# Side-chain choices in a minibinder against a LuxR-type domain protein

The target is a Bacteroidota protein containing a LuxR-type helix-turn-helix domain. The site is a helical surface where aromatic and aliphatic side chains lie among polar, mostly acidic ones.

Target sequence, which may cover only part of the protein: MAIEESELLEAFSKGDEAAFEKLFSEYYEPACRYVIRIIRDRDTTEEIVQATFVNLWEKRELIRSDISFKSYVFRAAYNTALNYIKHRKVVSTFVARKQERIVEIQREFVSHQPDFELQNRIKEALSDLPPQCQRVFRLSREEGLKYHEIAEELGISKKTVEVHMGKALKLLRASLKDYLAFFLPIITLM

Starting minibinder, 65 residues: SRRIARIMITIIFRLLLPEARREGMSEEEVQREVDSIVRRIQATLGVTELMDGEVEEILRRLRAE

The two are predicted to dock like this:
């Protein structure tokens, strides 16, 4: 795998379009799963990841064959996403398209309160989870990974993933019990 | 380049079409998503012309898979 990736990256740096196809096919969806955690809007996420790959292609001569391409792509996509957030005149599209269920519930429940307080409560509850529980929950509910995929990603057994998810859900129910009407769609649908 | 755009569009449609089928999207809904994806790739790559025939060929081939 590492030797094949090094050869693939060398071809990519020399403008081999078949190498681009293989790298794009391998990493596009994982990069989207990574960026969606930050952007929360599928269309914007795809735009950012697509722009990332175009920039990598344009700067292909600068890419070394001895690097981890996955790490490089994810770092580039993360930086592009941060730049997007800093210049977020299109944040309204993000809210309208990918978080409508959460936003709609928030509006119904706290119609006269700022969304800021609810968002902070959710972030605090997630941040208070034990680290492995937090990772398992985010991969399952925010990234849409199945338990066996989470097990592969984290290098643990599927049974261990199930234990961490069960604990995460139990802790979140306890932390957010006063706000359950807002969080049932998140807990059950993500 | 135009070939890079074609590669990106093909791979993205390969991901889109199974999901659209699972969600029960109408042909019109699928076409709107296809058009949006094509416009996005064209704008991102600075390629202003990808022939409608090329996109239709890509879709035809992928649906036969």
């Amino acid at each position: 795998m590492a030797i094949e990736e090094s050869e693939l990256l060398e071809a990519f740096s020399k403008g081999d379009e078949a190498a681009f196809e293989k790298l794009f096919s391998e990493y596009y969806e994982p990069a989207c799963r990574y960026v969606i955690r930050i952007i929360r809007d599928r269309d914007t996420t795809e735009e950012i990841v697509q722009a990332t790959f175009v920039n990598l292609w344009e700067k292909r001569e600068l890419i070394r064959s001895d690097i981890s391409f996955k790490s490089y792509v994810f770092r580039a996509a993360y930086n592009t996403a941060l730049n997007y957030i800093k210049h977020r005149k299109v944040v309204s599209t993000f809210v309208a398209r990918k978080q409508e269920r959460i936003v709609e519930i928030q509006r119904e429940f706290v119609s006269h309160q700022p969304d800021f307080e609810l968002q902070n409560r959710i972030k605090e509850a997630l941040s208070d989870l034990p680290p492995q529980c937090q990772r398992v929950f985010r991969l399952s509910r925010e990234e849409g990974l199945k338990y066996h995929e989470i097990a592969e990603e984290l290098g643990i057994s599927k049974k261990t993933v199930e234990v961490h998810m069960g604990k995460a859900l139990k802790l979140l129910r306890a932390s957010l019990k006063d706000y359950l009407a807002f969080f049932l769609p998140i807990i059950t649908l993500m | 380049s135009r070939r890079i755009a074609r590669i990106m569009i093909t791979i993205i449609f390969r991901l889109l079409l199974p999901e659209a089928r699972r969600e029960g999207m109408s042909e019109e809904e699928v076409q709107r998503e296809v058009d949006s994806i094509v416009r996005r790739i064209q704008a991102t790559l600075g390629v202003t012309e990808l022939m409608d025939g090329e996109v239709e060929e890509i879709l035809r081939r992928l649906r036969a898979e």

All structures and changes in binding described here are computed predictions, with no laboratory measurement behind them. Each trial makes substitutions in the parent, meaning the best binder so far.

## Trial 1: Thr44Met

Q: What does Thr44Met, in the binder's second helix, do?

A: The modelled interaction gets much stronger, and this variant becomes the parent. Threonine rests against target Ala51 and Val54. Methionine keeps both and also reaches Glu47 and Gln50, so its longer, flexible chain probably covers this helix better. Elsewhere, binder Glu23 gains a salt bridge to target Arg42, while binder Arg40 trades its bridges to Asp43 and Glu46 for a hydrogen bond to Gln50.

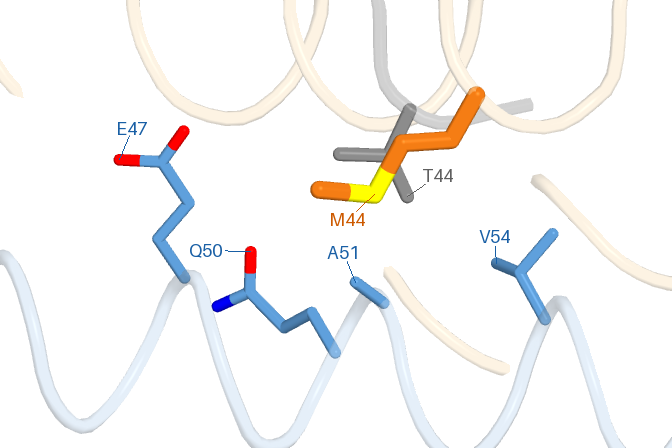
Thr44Met, with the old side chain gray, the new one orange, and target Glu47, Gln50, Ala51 and Val54 blue. These views use one predicted model apiece and draw its polar contacts as dashes; the text counts only contacts that most of the models share.

## Trial 2: Ile12Thr

Q: How does Ile12Thr, in the first helix, fare?

A: The modelled interaction is about unchanged, so the parent stays. Isoleucine packs against target Phe24, Tyr28 and Gln50, whereas threonine hydrogen-bonds to Gln50. That bond may make up for the lost packing.

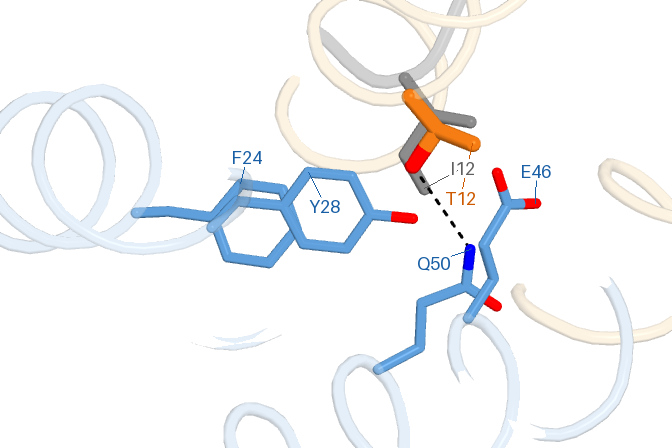
Ile12Thr beside target Phe24, Tyr28, Glu46 and Gln50.

## Trial 3: Ile4Phe/Ile12Thr

Q: What follows from the first-helix pair Ile4Phe/Ile12Thr?

A: The pair makes the modelled interaction much weaker. In the parent, Ile4 sits against target Glu17, Phe20 and Trp57, but the variant cannot be placed reliably. Because Ile12Thr alone is tolerated, suspicion falls on the bulky phenylalanine.

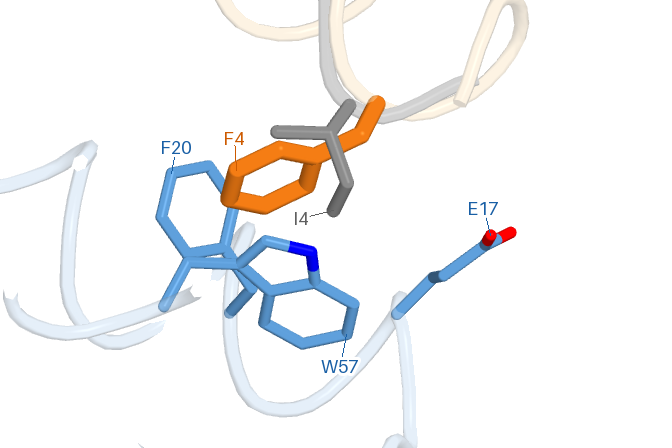
Ile4Phe laid onto the parent's pose, near target Glu17, Phe20 and Trp57.

## Trial 4: Ser1Asp/Leu45Gly

Q: What is the effect of Ser1Asp/Leu45Gly, at the binder's N-terminus and in its second helix?

A: The modelled interaction weakens greatly, and no dependable pose emerges. In the parent, Ser1 only grazes target Glu17, while Leu45 leans on target Val54. Glycine removes that packing and may loosen the helix, and aspartate could repel Glu17. The two effects cannot be separated here.

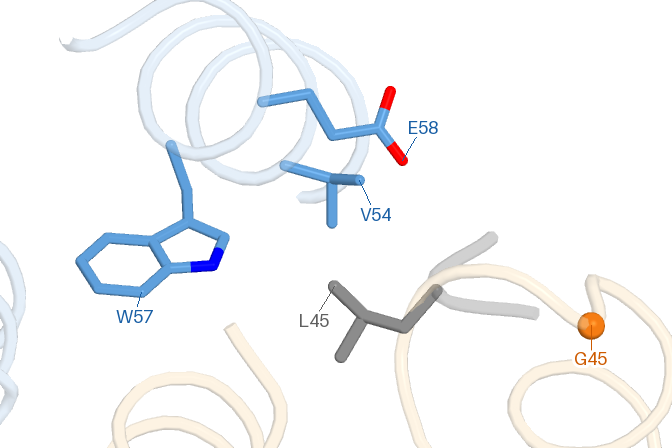
Leu45Gly overlaid on the parent's pose, with target Val54, Trp57 and Glu58.

## Trial 5: Ile4Glu

Q: How does the binder respond to Ile4Glu?

A: Its modelled interaction becomes far weaker, leaving its placement uncertain. In the parent's arrangement, glutamate would bring a charge against target Phe20 and Trp57 and close to acidic Glu17, probably a poor exchange for hydrophobic packing.

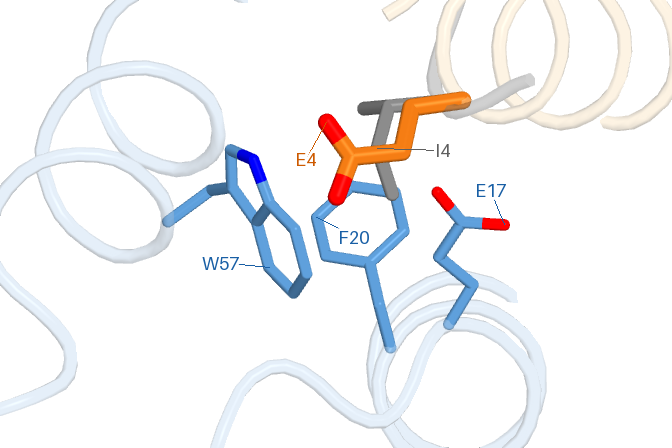
Ile4Glu set onto the parent's pose, among target Glu17, Phe20 and Trp57.

## Trial 6: Ile12Val

Q: What happens when Ile12Val removes a single carbon?

A: A much weaker modelled interaction results, with no trustworthy pose. Valine may fall short of target Phe24, Tyr28 and Gln50, and unlike the similarly sized threonine it has no hydrogen bond to offer instead. The contacts alone do not explain so large a drop.

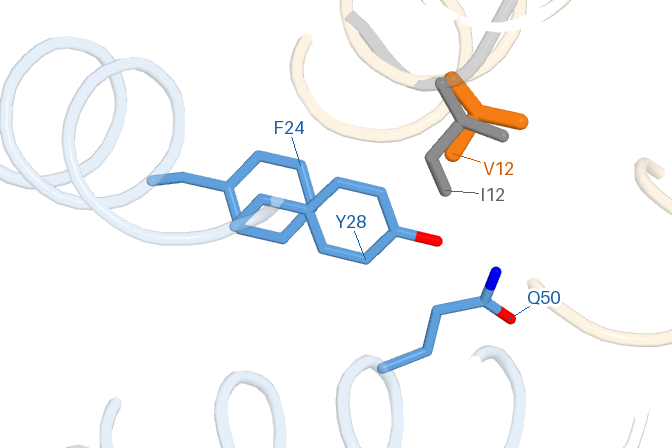
Ile12Val laid onto the parent's pose, facing target Phe24, Tyr28 and Gln50.

## Trial 7: Ile4Phe

Q: What does Ile4Phe do on its own?

A: The modelled interaction gets far weaker, and the binder again lacks a reliable placement. This substitution is therefore enough to account for trial 3. The surface at target Phe20 and Trp57 seems to select for shape as well as hydrophobicity.

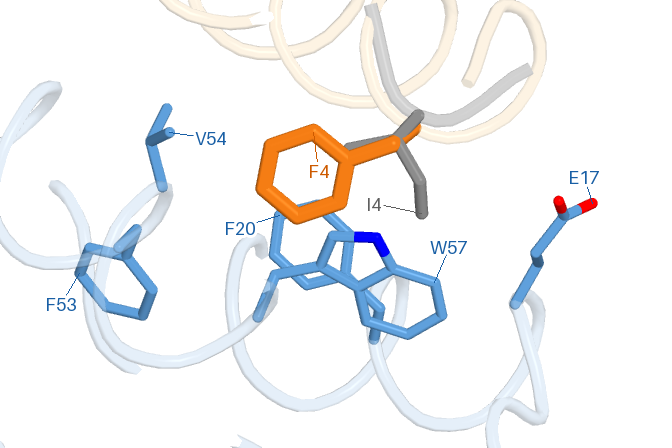
Ile4Phe superimposed on the parent's pose, with target Glu17, Phe20, Phe53, Val54 and Trp57.

## Trial 8: Arg40Lys

Q: How does Arg40Lys, an exchange of basic residues in the second helix, compare with the parent?

A: It gives a weaker modelled interaction. Both side chains lie against target Glu47, and lysine adds a salt bridge there. However, arginine's hydrogen bond to target Gln50 disappears, as does the packing of binder Glu19 against target Arg42. Arginine's reach and hydrogen-bonding geometry appear to matter beyond its charge.

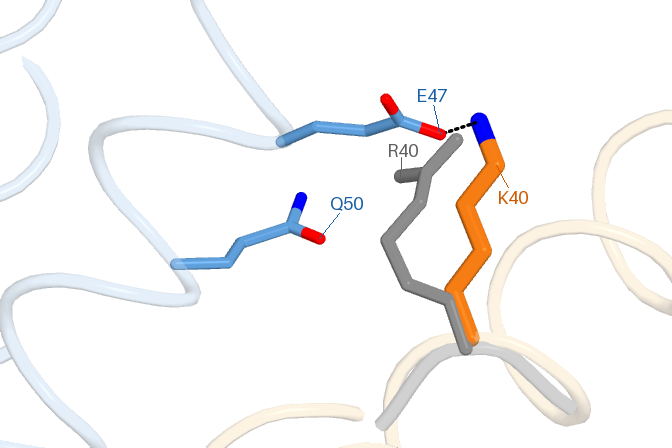
Arg40Lys next to target Glu47 and Gln50.

## Trial 9: Glu33Arg

Q: What comes of Glu33Arg, a charge reversal in the second helix?

A: The modelled interaction gets stronger, and Arg33 joins Met44 in the parent. Glutamate sits close to target Asp43, another negative charge, whereas arginine forms salt bridges with Asp43 and Glu46. The gain plausibly comes from turning repulsion into attraction.

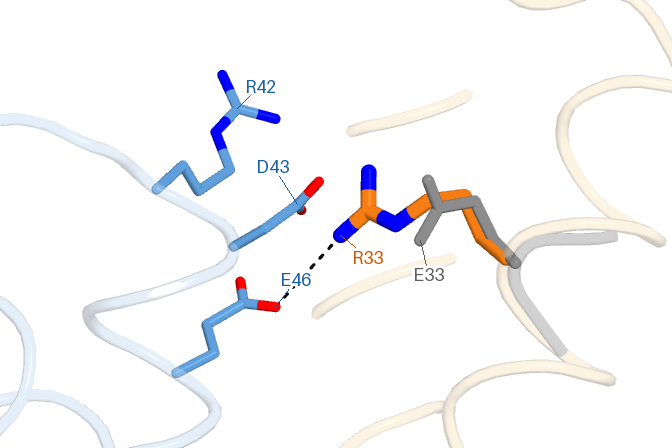
Glu33Arg with target Arg42, Asp43 and Glu46.

## Trial 10: Ile7Arg/Leu45Asp

Q: What does Ile7Arg/Leu45Asp, with a new charge on each interface helix, do?

A: It leaves the modelled interaction much weaker and the pose unresolved. Binder Ile7 ordinarily covers target Glu17, Phe20 and Glu21, and binder Leu45 meets Val54. Arginine could in principle pair with the glutamates, but both substitutions replace nonpolar contacts, and either may be responsible.

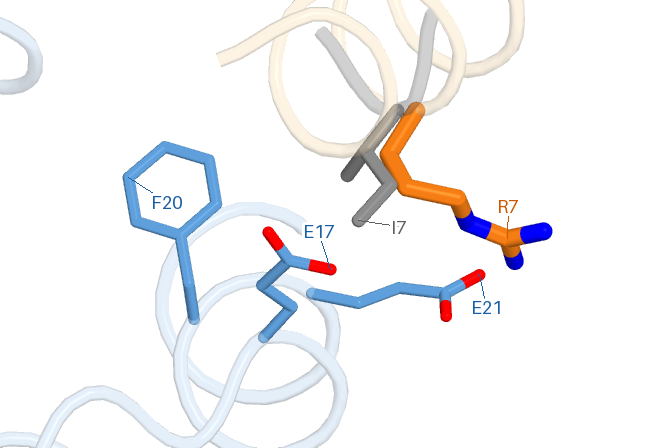
Ile7Arg placed onto the parent's pose, by target Glu17, Phe20 and Glu21.

## Trial 11: Leu45Glu

Q: How does Leu45Glu fare as a single substitution?

A: The modelled interaction weakens sharply. Glutamate gives up leucine's contact with target Val54 and hydrogen-bonds to Ser25, on another part of the site, which suggests that the binder has shifted. Binder Ile41 also loses target Gln50, and binder Arg33 loses Asp43. A charge seems unwelcome beside nonpolar Val54.

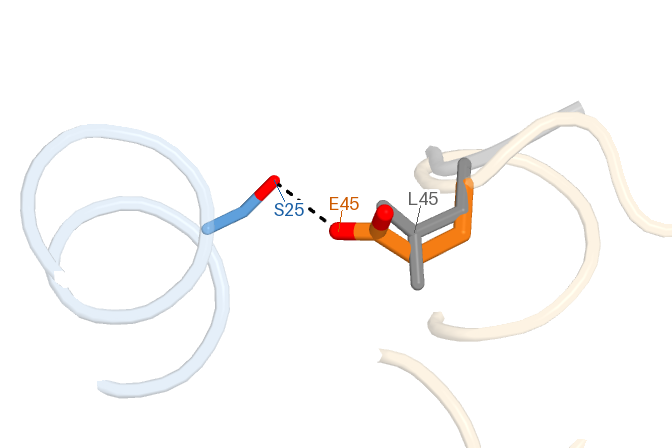
Leu45Glu near target Ser25, with the parent laid onto the new pose.

## Trial 12: Ile11Gly

Q: What happens when Ile11Gly removes a first-helix side chain?

A: The modelled interaction holds roughly steady, and the parent is retained. Isoleucine contacts target Phe24 and Ser25, while glycine scarcely reaches Phe24. The bridge from binder Arg33 to target Asp43 is also lost. Position 11 apparently contributes little overall, despite lying at the interface.

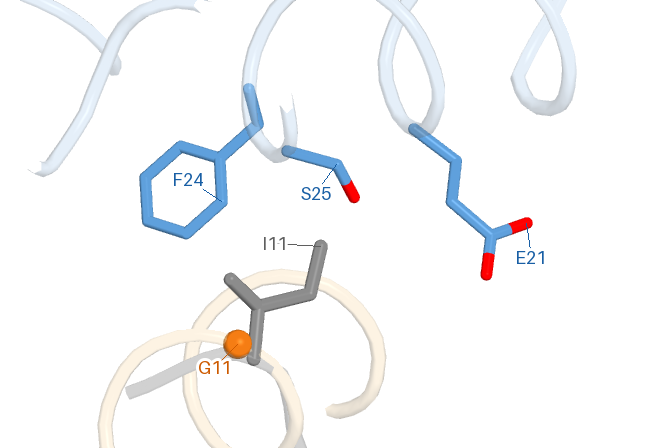
Ile11Gly opposite target Glu21, Phe24 and Ser25.

## Trial 13: Ile4Phe/Ile11Gly

Q: What results from Ile4Phe/Ile11Gly, which enlarges one side chain and removes another?

A: The modelled interaction is far weaker. Binder Phe4 keeps target Phe20 and Trp57 but exchanges Glu17 for Val54. As in trial 12, binder Gly11 just brushes Phe24 and binder Arg33 loses Asp43. The single substitutions point to phenylalanine as the cause, although its contacts do not show why.

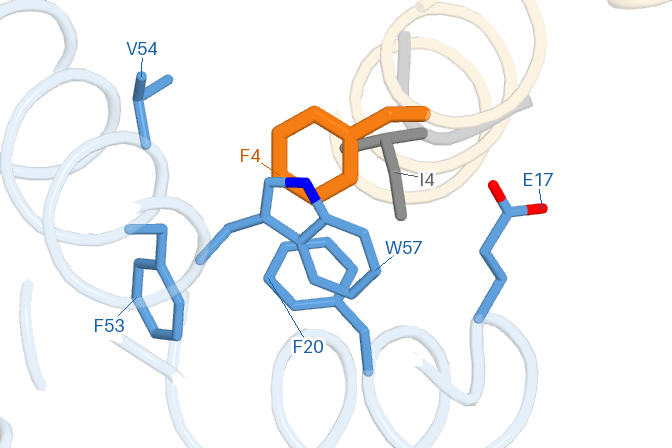
Ile4Phe among target Glu17, Phe20, Phe53, Val54 and Trp57.

## Trial 14: Ile11Gly/Ser36Lys

Q: What is the effect of Ile11Gly/Ser36Lys, spanning the first and second helices?

A: The modelled interaction strengthens, and both substitutions pass into the parent. Binder Ser36 has no steady partner, but lysine forms a salt bridge with target Asp43. That aspartate also pairs with binder Arg40 in place of Arg33, while Gly11 hardly meets target Phe24. Since Ile11Gly alone changes little, the added positive charge is the likely source of the gain.

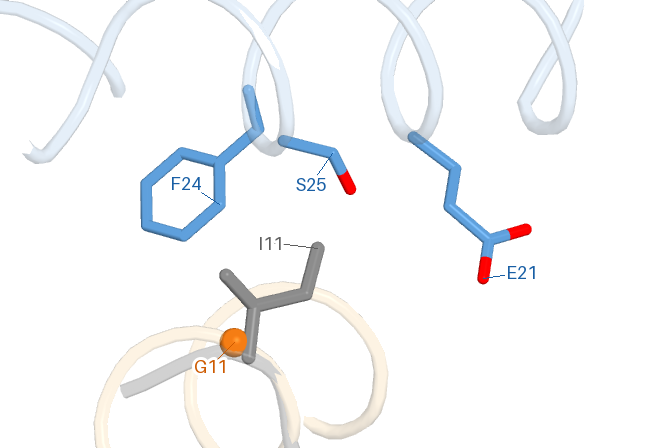
Ile11Gly alongside target Glu21, Phe24 and Ser25.

## Trial 15: Ile4Tyr

Q: How does this parent respond to Ile4Tyr?

A: With tyrosine, the modelled interaction gets much weaker. The ring still touches target Glu17 and Trp57 but loses Phe20. As with phenylalanine, a large, flat side chain seems a poor replacement for branched isoleucine.

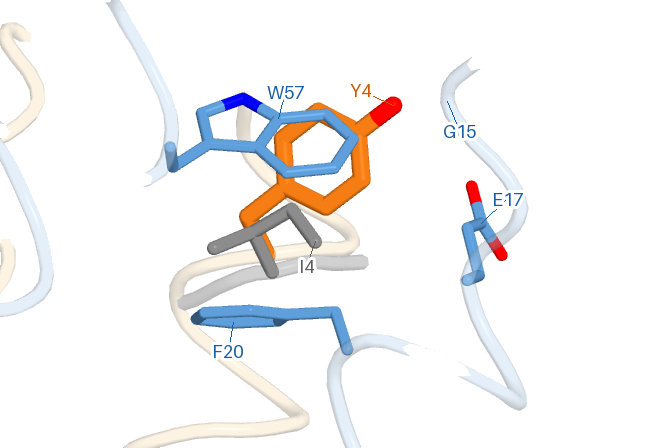
Ile4Tyr with target Gly15, Glu17, Phe20 and Trp57.

## Trial 16: Ile7Lys/Ile41Glu

Q: What comes of Ile7Lys/Ile41Glu, which replaces an isoleucine on each interface helix?

A: The modelled interaction becomes far weaker, and the new contacts cannot be read with confidence. Lysine may cover target Phe20 less well than binder Ile7 does. Glutamate replaces a side chain resting on target Gln50 and adds negative charge near an acidic surface. Neither is tested alone.

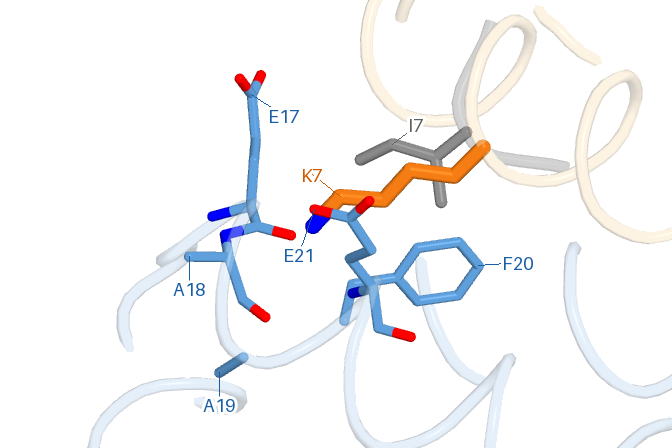
Ile7Lys laid onto the parent's pose, near target Glu17, Phe20 and Glu21.

## Trial 17: Ile7Glu/Arg40Tyr

Q: How does Ile7Glu/Arg40Tyr compare with the parent?

A: Its modelled interaction is much weaker, with no reliable pose. Binder Glu7 would face target Glu17 and Glu21, inviting repulsion. Tyrosine cannot reproduce arginine's salt bridge to target Asp43 and may also lose the hydrogen bond to Gln50. Either substitution, or both, could explain the result.

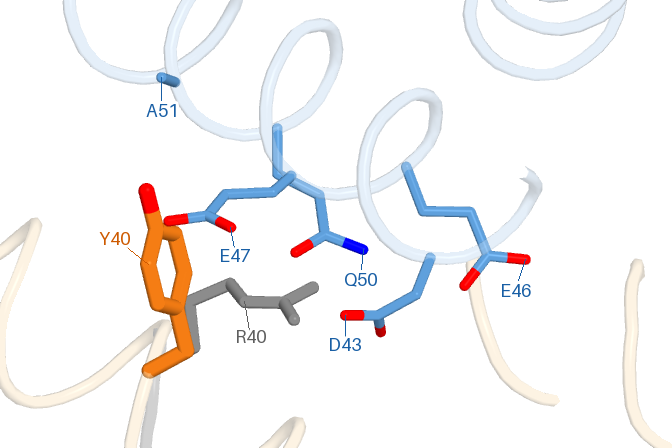
Arg40Tyr overlaid on the parent's pose, with target Asp43, Glu46, Glu47, Gln50 and Ala51.

## The best design and what the target favors

The best design is that of trial 14, carrying Ile11Gly/Glu33Arg/Ser36Lys/Thr44Met. Its modelled interaction is far stronger than that of the starting binder.

Final sequence: SRRIARIMITGIFRLLLPEARREGMSEEEVQRRVDKIVRRIQAMLGVTELMDGEVEEILRRLRAE

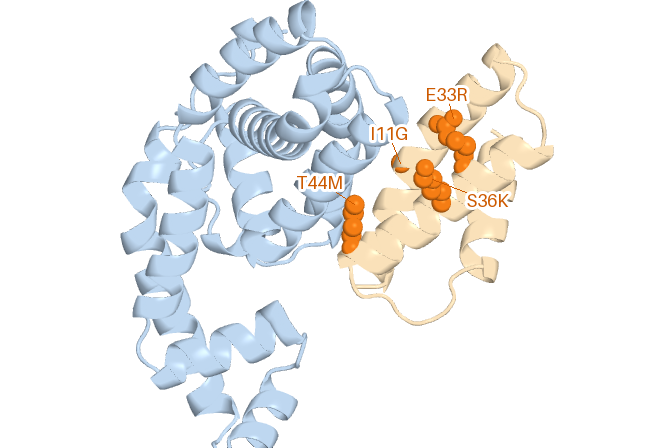
The final complex, with the target pale blue, the binder pale orange and the side chains that differ from the start as orange spheres.

On the binder's first helix, the predictions favor aliphatic side chains against target Phe20, Phe24, Tyr28 and Trp57. Position 4 does best with isoleucine, position 12 accepts isoleucine or a hydrogen-bonding threonine, and position 11 can do without a side chain. Ile7 looks worth keeping, though it is only changed in pairs. Binder Met8 and Leu15 add packing, and Arg3, Glu19 and Glu23 add salt bridges, but none of these is varied.

On the second helix, the predictions favor methionine at 44 and leucine at 45 over target Val54. They also favor positive charge toward target Asp43 and Glu46, supplied by arginine at 33, lysine at 36 and arginine at 40, which hydrogen-bonds to target Gln50 as well.

The predictions argue against aromatic or acidic residues at binder position 4, valine at 12, lysine at 40, and glutamate at 33 or 45. With less certainty, they also disfavor charges at 7, glutamate at 41, and glycine or aspartate at 45.